The target is a histidine kinase/HSP90-like ATPase domain-containing protein from an unclassified Helicobacter.

Target sequence: MHSKIFNVSADFKSIDKLIKNLPVFSLTKHQDITLVLFEVLSNILEHAIFGNEKNEIFEGKIKKSLQKINLSFFHQSNKLEVIIHYRRIPYTKKSRCFFGGNGKKIIKYLCKNYSYGNIGKMAYEKISFCLK

Starting nanobody, numbered sequentially rather than by an antibody scheme: QVQLQESGGGLVQAGGSLRLSCAASGSFFIILPMGWYRQAPGKQRELVAAISRNGNTDYANSVKGRFTISRDNAANTVYLQMNSLKPEDTAVYYCNVATYSRGEPIKSYWGQGTQVTVSS

Predicted complex (target, then binder):
């Protein structure tokens, strides 16, 4: 089992940088992996980290997230599992669906498995890919 | 299967301290978040503290400054240091951990609970 761990600042610029520099686990699946990861991470930022931060544009202060999003890649044979762990805001929407229609379709058709949960505000997600 | 072993509860005078421990064992790859919940008689179970795999923490407002959560990833153990205890901290305390195992959904597990009683 080979693993790689990334801690990425919770902003779109840092996510773009991660995706552009993502290790190639499979030449034929690289685009699928990057597409799924971008969709999942964008959803996390928009809905789980910044979604209901109404005071983010304080007069005289800028509320910022100092957290790092942890990504752990577990690669063995033709399987890649990606664990994403982060601190979320309190749950206030039922979009379960962190994903709109396109995001849901991307997850459903491009990766093998997807699951999530939390303990308190500490959220986790798992994405599984078949690399053949 | 993951087994949780909780320890450190008991009876203590107000102002005193206790240290709770919860060790996870069994078949898994890694432990993700770990945390403590508590339930007092007649009340709903509430989060006390949670800690991420990389050390980020969250605390209930009622315990901030008095309780400290920590984890030892090598020992798969979460700790709750409880200082300046008050009678309102009296509750059953439950350990909750989430684990990653290859090829399985991430699962969370609850301890059996340990009683903490703070007398005035």
């Amino acid at each position: 089992m080979h693993s790689k761990i990334f801690n990425v600042s919770a902003d779109f610029k840092s996510i773009d940088k991660l995706i552009k520099n993502l290790p190639v686990f499979s030449l034929t699946k690289h685009q699928d992996i990057t597409l799924v990861l971008f969709e999942v991470l964008s959803n996390i930022l928009e809905h789980a980290i910044f979604g209901n931060e109404k005071n983010e544009i304080f007069e005289g202060k800028i509320k910022k997230s100092l957290q790092k999003i942890n990504l752990s890649f577990f690669h063995q044979s033709n399987k890649l599992e990606v664990i994403i762990h982060y601190r979320r805001i309190p749950y206030t929407k039922k979009s379960r669906c962190f994903f709109g229609g396109n995001g849901k379709k991307i997850i459903k058709y491009l990766c093998k498995n997807y699951s999530y949960g939390n303990i308190g505000k500490m959220a986790y997600e798992k994405i599984s890919f078949c690399l053949k | 299967q993951v087994q949780l072993q909780e320890s450190g509860g008991g009876l203590v005078q107000a102002g005193g301290s206790l240290r709770l421990s919860c060790a996870a064992s069994g078949s898994f790859f890694i432990i993700l978040p770990m945390g403590w919940y508590r339930q007092a008689p007649g009340k709903q179970r509430e989060l006390v503290a949670a800690i991420s795999r990389n050390g980020n923490t969250d605390y209930a407002n009622s315990v901030k400054g008095r309780f400290t959560i920590s984890r030892d990833n090598a020992a798969n153990t979460v700790y709750l240091q409880m200082n300046s205890l008050k009678p309102e901290d009296t509750a059953v305390y439950y350990c909750n951990v989430a684990t990653y195992s290859r090829g399985e959904p991430i699962k969370s597990y609850w301890g059996q609970g340990t009683q903490v009683t703070v007398s005035s």

All structures and binding outcomes here are computed predictions, and none comes from an experiment.

## Design 1: Gly35Asn

In two words, the prediction for Gly35Asn is far worse. Binder Gly35, in CDR1, only grazes target Ile119, and with asparagine there the nanobody has no reliable placement on the target. Glycine has no side chain, so this position may simply lack room for one. The starting nanobody remains the template, the design on which the next change is made.

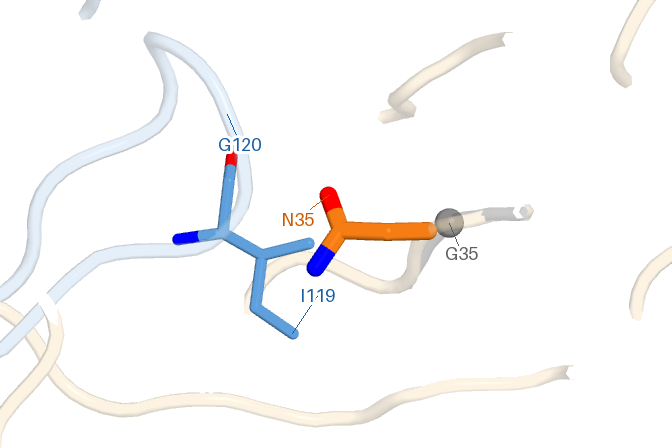
Gly35Asn laid onto the template's pose near target Ile119 and Gly120, with the old residue gray, the new one orange and target residues blue. Each close-up shows one of several predicted models, with close polar atoms joined by dashes; the text counts only contacts that most of the models share.

## Design 2: Pro33Phe

Binding-wise, the Pro33Phe variant is predicted to be severely impaired. Binder Pro33, in CDR1, nestles among target His85, Ile119, Met122 and Tyr124, whereas the variant yields no trustworthy complex. Phenylalanine suits such largely nonpolar surroundings chemically, but its ring is probably too big for the space.

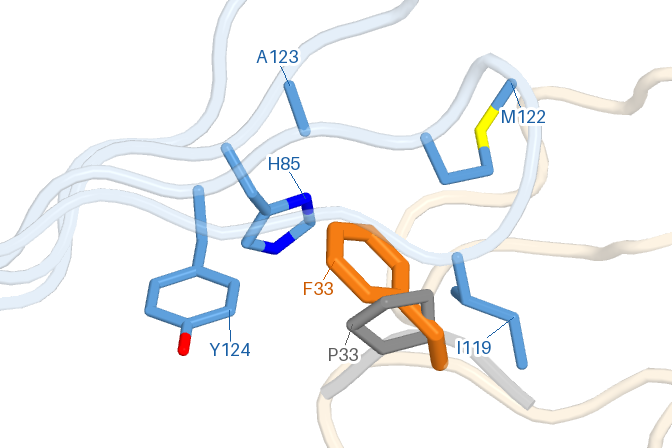
Pro33Phe among target His85, Ile119, Met122 and Tyr124.

## Design 3: Ser52Arg

In silico, Ser52Arg is expected to lower affinity sharply. The small CDR2 serine rests against target His85 and Met122, and with arginine the binding arrangement becomes uncertain. A long, charged side chain is likely hard to accommodate here, so the template keeps serine.

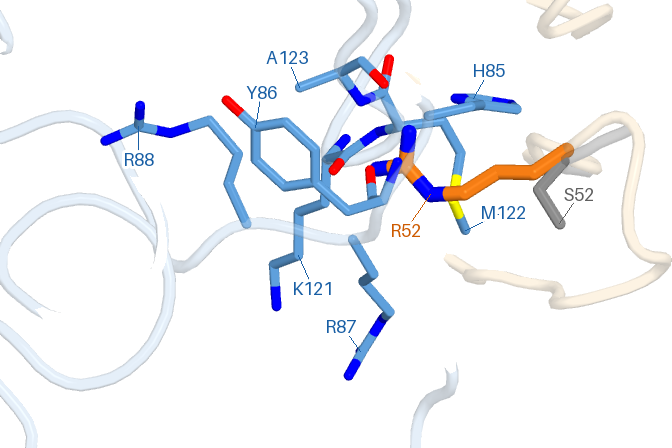
Ser52Arg laid onto the template's pose, near target His85, Arg87, Lys121 and Met122.

## Design 4: Tyr100Ser

Predicted affinity following Tyr100Ser turns out higher. Binder Tyr100, in CDR3, lies against target Phe74, Glu81, Ile83 and Lys126 and hydrogen-bonds to Glu81. Serine trades all this for a hydrogen bond to Lys126. Nearby, binder Ser101 and Ile106 gain backbone hydrogen bonds to target Lys126 and Ser115, respectively, while binder Arg102 loses its packing against target Gln76.

Removing the ring may let the loop settle closer to the target's strands, so a well-connected side chain is not necessarily the best one. This design becomes the template.

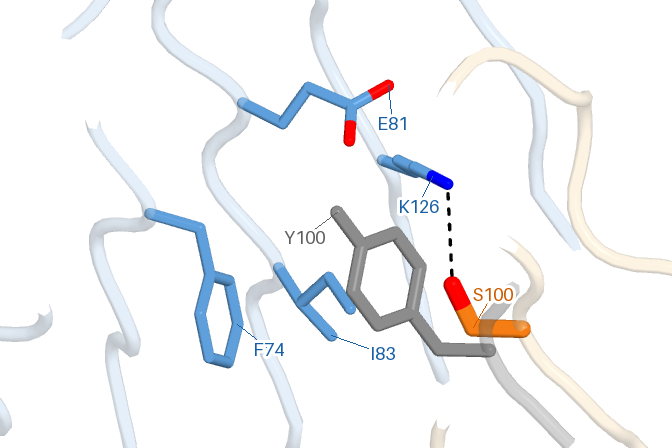
Tyr100Ser beside target Phe74, Glu81, Ile83 and Lys126.

## Design 5: Ser52Phe

In terms of predicted binding, Ser52Phe is a long step backward from the template. Binder Ser52 now leans only on target Met122, and the phenylalanine variant cannot be placed with confidence. Since both a charged and an aromatic replacement fare badly, size is the likeliest shared problem.

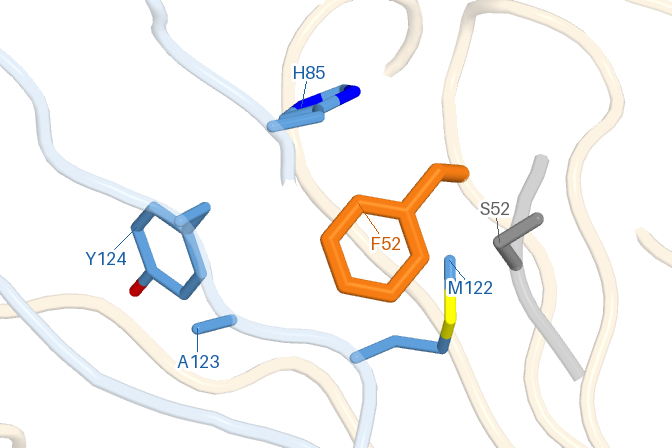
Ser52Phe near target His85, Met122 and Tyr124.

## Design 6: Ser52Phe + Arg53His

The modelled interface for Ser52Phe + Arg53His is likely far worse than the template's. Beforehand, binder Ser52 contacts target Met122 and its CDR2 neighbour Arg53 just brushes target His85. Afterwards, no dependable pose emerges. Ser52Phe alone does the same, so histidine offers no rescue, and its own effect cannot be judged.

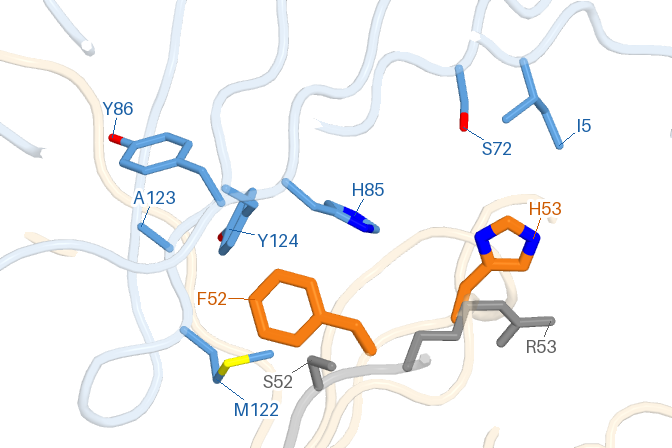
Ser52Phe + Arg53His near target Ser72, His85 and Met122.

## Design 7: Asn54Phe

If I had to sum up the prediction for Asn54Phe in a word, it would be neutral. In the template, CDR2 residue Asn54 has no lasting contact with the target. Phenylalanine reaches target Asn70 and His85, and binder Ser52 regains its contact with His85. The contacts do not explain why this extra packing brings no clear gain. The template keeps asparagine.

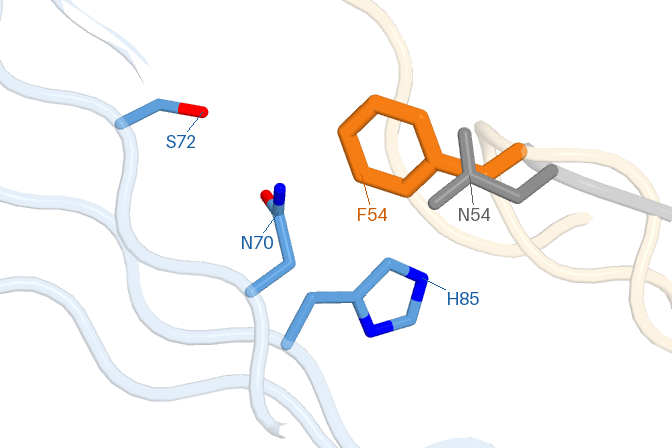
Asn54Phe beside target Asn70, Ser72 and His85.

## Design 8: Pro33Ala

Binding-wise, the Pro33Ala variant is predicted to be greatly improved. Alanine keeps proline's contacts with target Ile119 and Tyr124 and gives up Met122. Other binder residues gain packing: Leu32 with target His85, Asp58 with target Met122, and Ile106 with target Ser115.

A smaller side chain, or a backbone freed from proline's ring, may let the whole binding face seat more snugly. Ala33 joins Ser100 in the template.

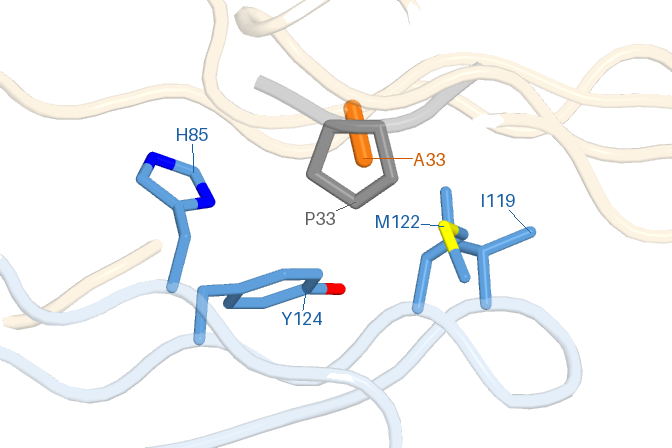
Pro33Ala among target His85, Ile119, Met122 and Tyr124.

## Design 9: Gly35Pro

By computation, Gly35Pro should lower affinity steeply. Binder Gly35 still has only a glancing contact with target Ile119, and proline leaves the complex unresolved. As with asparagine, the cause may lie in crowding or in the nanobody's own fold. A residue that hardly meets the target is not necessarily free to change.

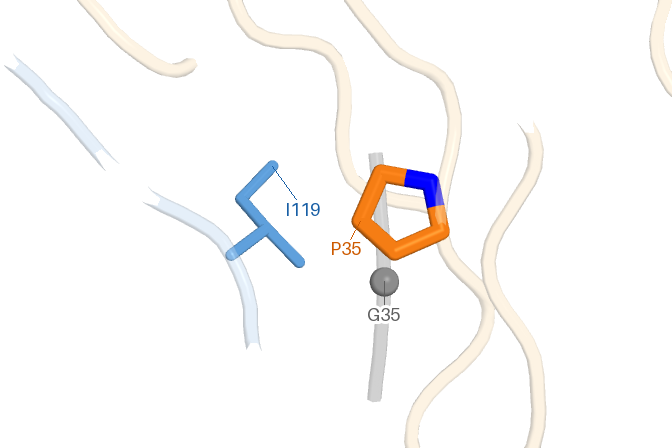
Gly35Pro next to target Ile119.

## Design 10: Ala33Leu

Computed affinity following Ala33Leu turns out much lower. Leucine retains target Ile119 and Tyr124 and adds Asn118 and Met122. However, binder Leu32, Ser52 and Ala98 lose their packing against target His85, Met122 and Tyr124, respectively. The larger side chain seems to act as a wedge, gaining contacts while lifting its neighbours away. Alanine stays.

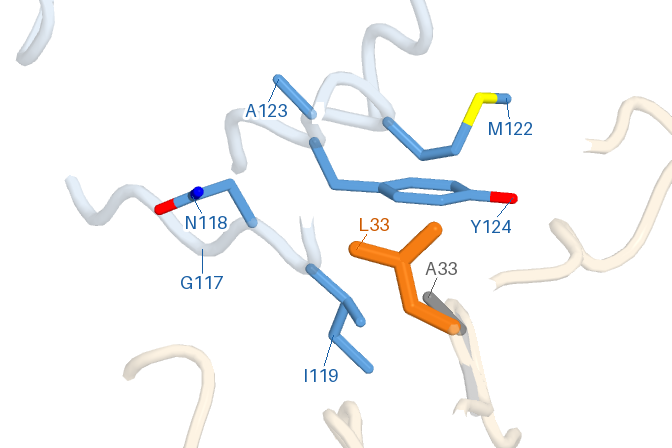
Ala33Leu among target Asn118, Ile119, Met122 and Tyr124.

## Design 11: Phe29Ser + Ser100Tyr

In terms of predicted binding, Phe29Ser + Ser100Tyr is a step backward. In CDR1, Phe29 lies against target Met1 and Phe74, whereas serine scarcely reaches Met1. The restored Tyr100 recovers its earlier packing and its hydrogen bond to target Glu81, replacing serine's bond to target Lys126.

Binder Leu32 gains a backbone hydrogen bond to target Tyr124 but loses Ile83 and His85. Binder Ala98 picks up target Ile119, and binder Asp58 leaves target Met122. Design 4 already favors serine at position 100, so the loss cannot be assigned to Phe29Ser alone. Neither change is kept.

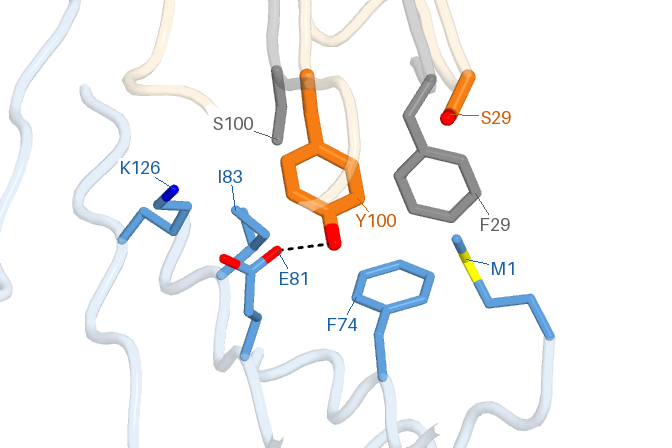
Phe29Ser + Ser100Tyr with target Met1, Phe74, Glu81, Ile83 and Lys126.

## Design 12: Leu32Arg

The modelled fit of Leu32Arg against the target is likely much poorer than the template's. Binder Leu32, in CDR1, covers target Ile83, His85 and Tyr124, while the arginine variant finds no convincing position. Burying a long, charged side chain on this mostly nonpolar patch is probably costly.

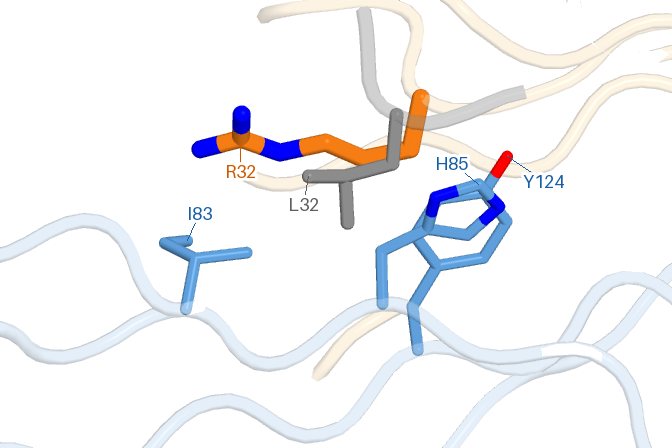
Leu32Arg by target Ile83, His85 and Tyr124.

## Design 13: Ser52Asn + Pro105Thr

In a word, the prediction for Ser52Asn + Pro105Thr is better. Binder Asn52 keeps serine's contact with target Met122, suggesting that a modest increase in size is tolerated. In CDR3, Pro105 only skims target Asn113 and Ser115, whereas threonine sits firmly against both.

A small polar residue plausibly suits these polar partners, but neither change is tested alone, so the credit belongs to the pair. Both enter the template.

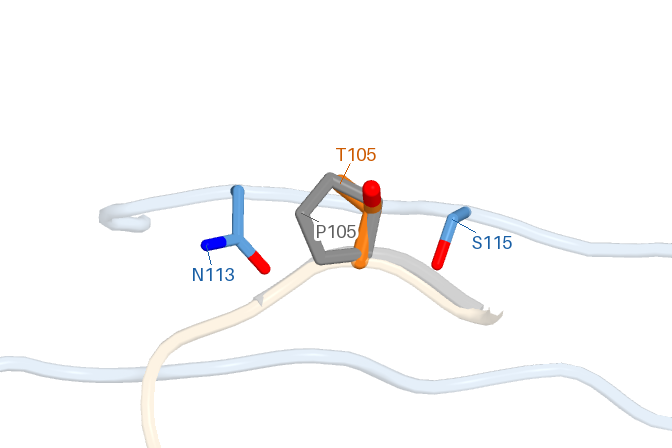
Pro105Thr beside target Asn113 and Ser115.

## Design 14: Phe29Val + Ile106Pro

Binding-wise, the Phe29Val + Ile106Pro variant is predicted to be badly impaired. Binder Val29 holds target Phe74 but loses Met1. In CDR3, Ile106 spans target Ser115, Tyr116, Tyr124, Glu125 and Lys126. Proline retains only Tyr124 and Lys126, and the backbone hydrogen bond to Ser115 disappears.

Binder Ile30, Ala33 and Leu47 also shed contacts, while Asn56 and Ala98 gain some. Proline's rigid backbone, which cannot donate a hydrogen bond, may disrupt pairing with the target strand, although the two changes cannot be separated. Neither is carried forward.

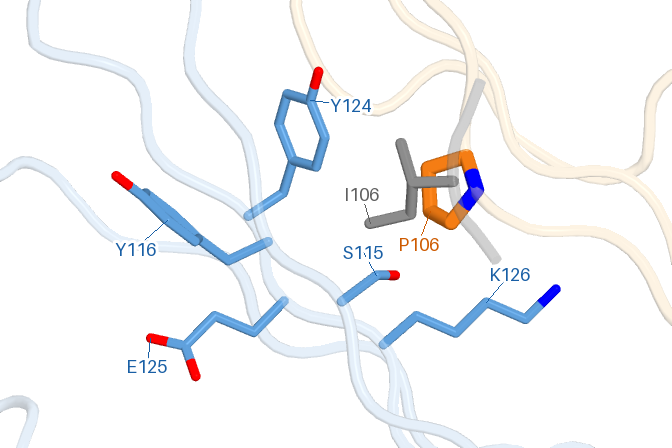
Ile106Pro with target Ser115, Tyr116, Tyr124, Glu125 and Lys126.

## Design 15: Leu32Ile

In silico, Leu32Ile is expected to lower affinity. Isoleucine keeps target His85 and Tyr124 but no longer reaches Ile83. Binder Arg53 loses a hydrogen bond to target His85, while binder Gly103 gains a backbone one to target Asn113. The two side chains are isomers, so shape is the likely issue: isoleucine branches closer to the backbone. Leucine stays.

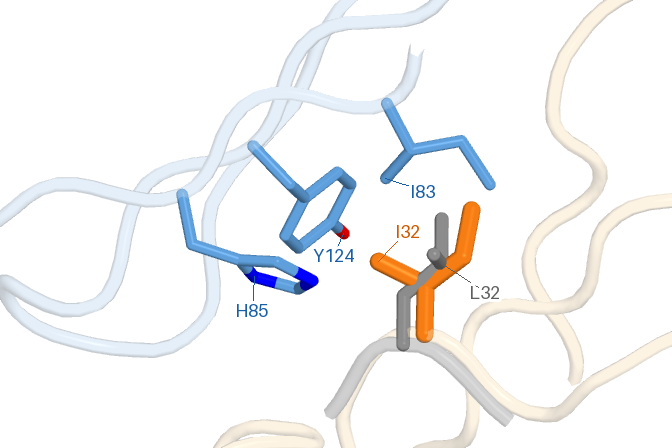
Leu32Ile by target Ile83, His85 and Tyr124.

## Design 16: Ala33Val

Predicted affinity following Ala33Val turns out lower. Valine keeps target Ile119 and Tyr124 and adds Met122, so the contacts alone do not explain the loss. Slight crowding would fit the pattern at this position, where leucine costs more than valine and alanine fares best of the residues tried.

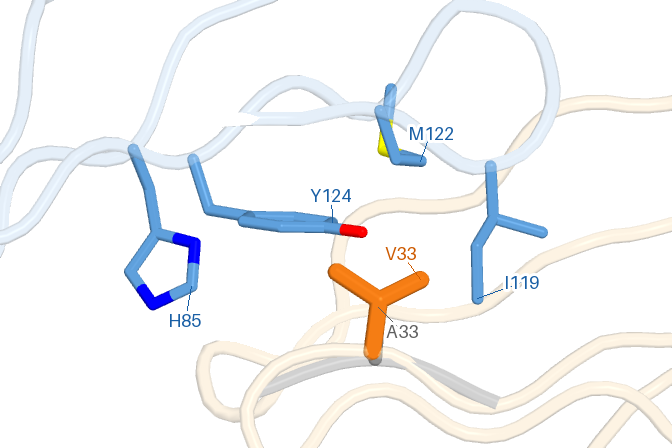
Ala33Val among target His85, Ile119, Met122 and Tyr124.

## What the predictions favor

The best overall is design 13, which carries Pro33Ala + Ser52Asn + Tyr100Ser + Pro105Thr. It is predicted to bind far better than the starting nanobody, and its interface is modelled with confidence.

Final sequence: QVQLQESGGGLVQAGGSLRLSCAASGSFFIILAMGWYRQAPGKQRELVAAINRNGNTDYANSVKGRFTISRDNAANTVYLQMNSLKPEDTAVYYCNVATSSRGETIKSYWGQGTQVTVSS

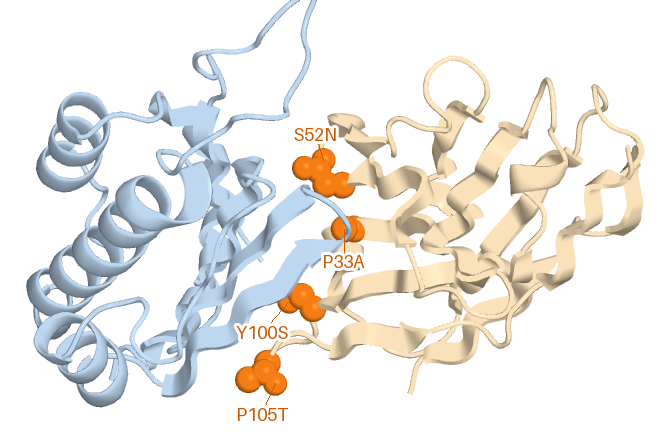
The final complex, with the target pale blue, the binder pale orange and side chains that differ from the start as orange spheres.

The predictions favor a close, nonpolar fit over target Ile83, His85, Ile119, Met122 and Tyr124. On the binder, that means leucine at 32, alanine at 33 and glycine at 35, with a compact residue such as serine or asparagine at 52. Binder Tyr37, Leu47, Ala50 and Asn96 also surround target Ile119, and binder Asp58 forms a salt bridge with target Arg87, though these positions are untested. Binder Phe29 covers target Met1 and Phe74, and binder Arg53 hydrogen-bonds to target Ser72 and His85. Both seem worth keeping, although neither is changed in isolation.

Along CDR3, the predictions favor backbone hydrogen bonds to target Glu81, Ser115 and Lys126. The preferred loop has serine at 100, isoleucine at 106 and threonine at 105, the last supported only together with Asn52.

They argue against bulk at binder positions 33 and 52, replacing Gly35, charge or early branching at 32, tyrosine at 100 and probably proline at 106. On this target, added contacts seem to matter less than side chains that leave their neighbours room to settle.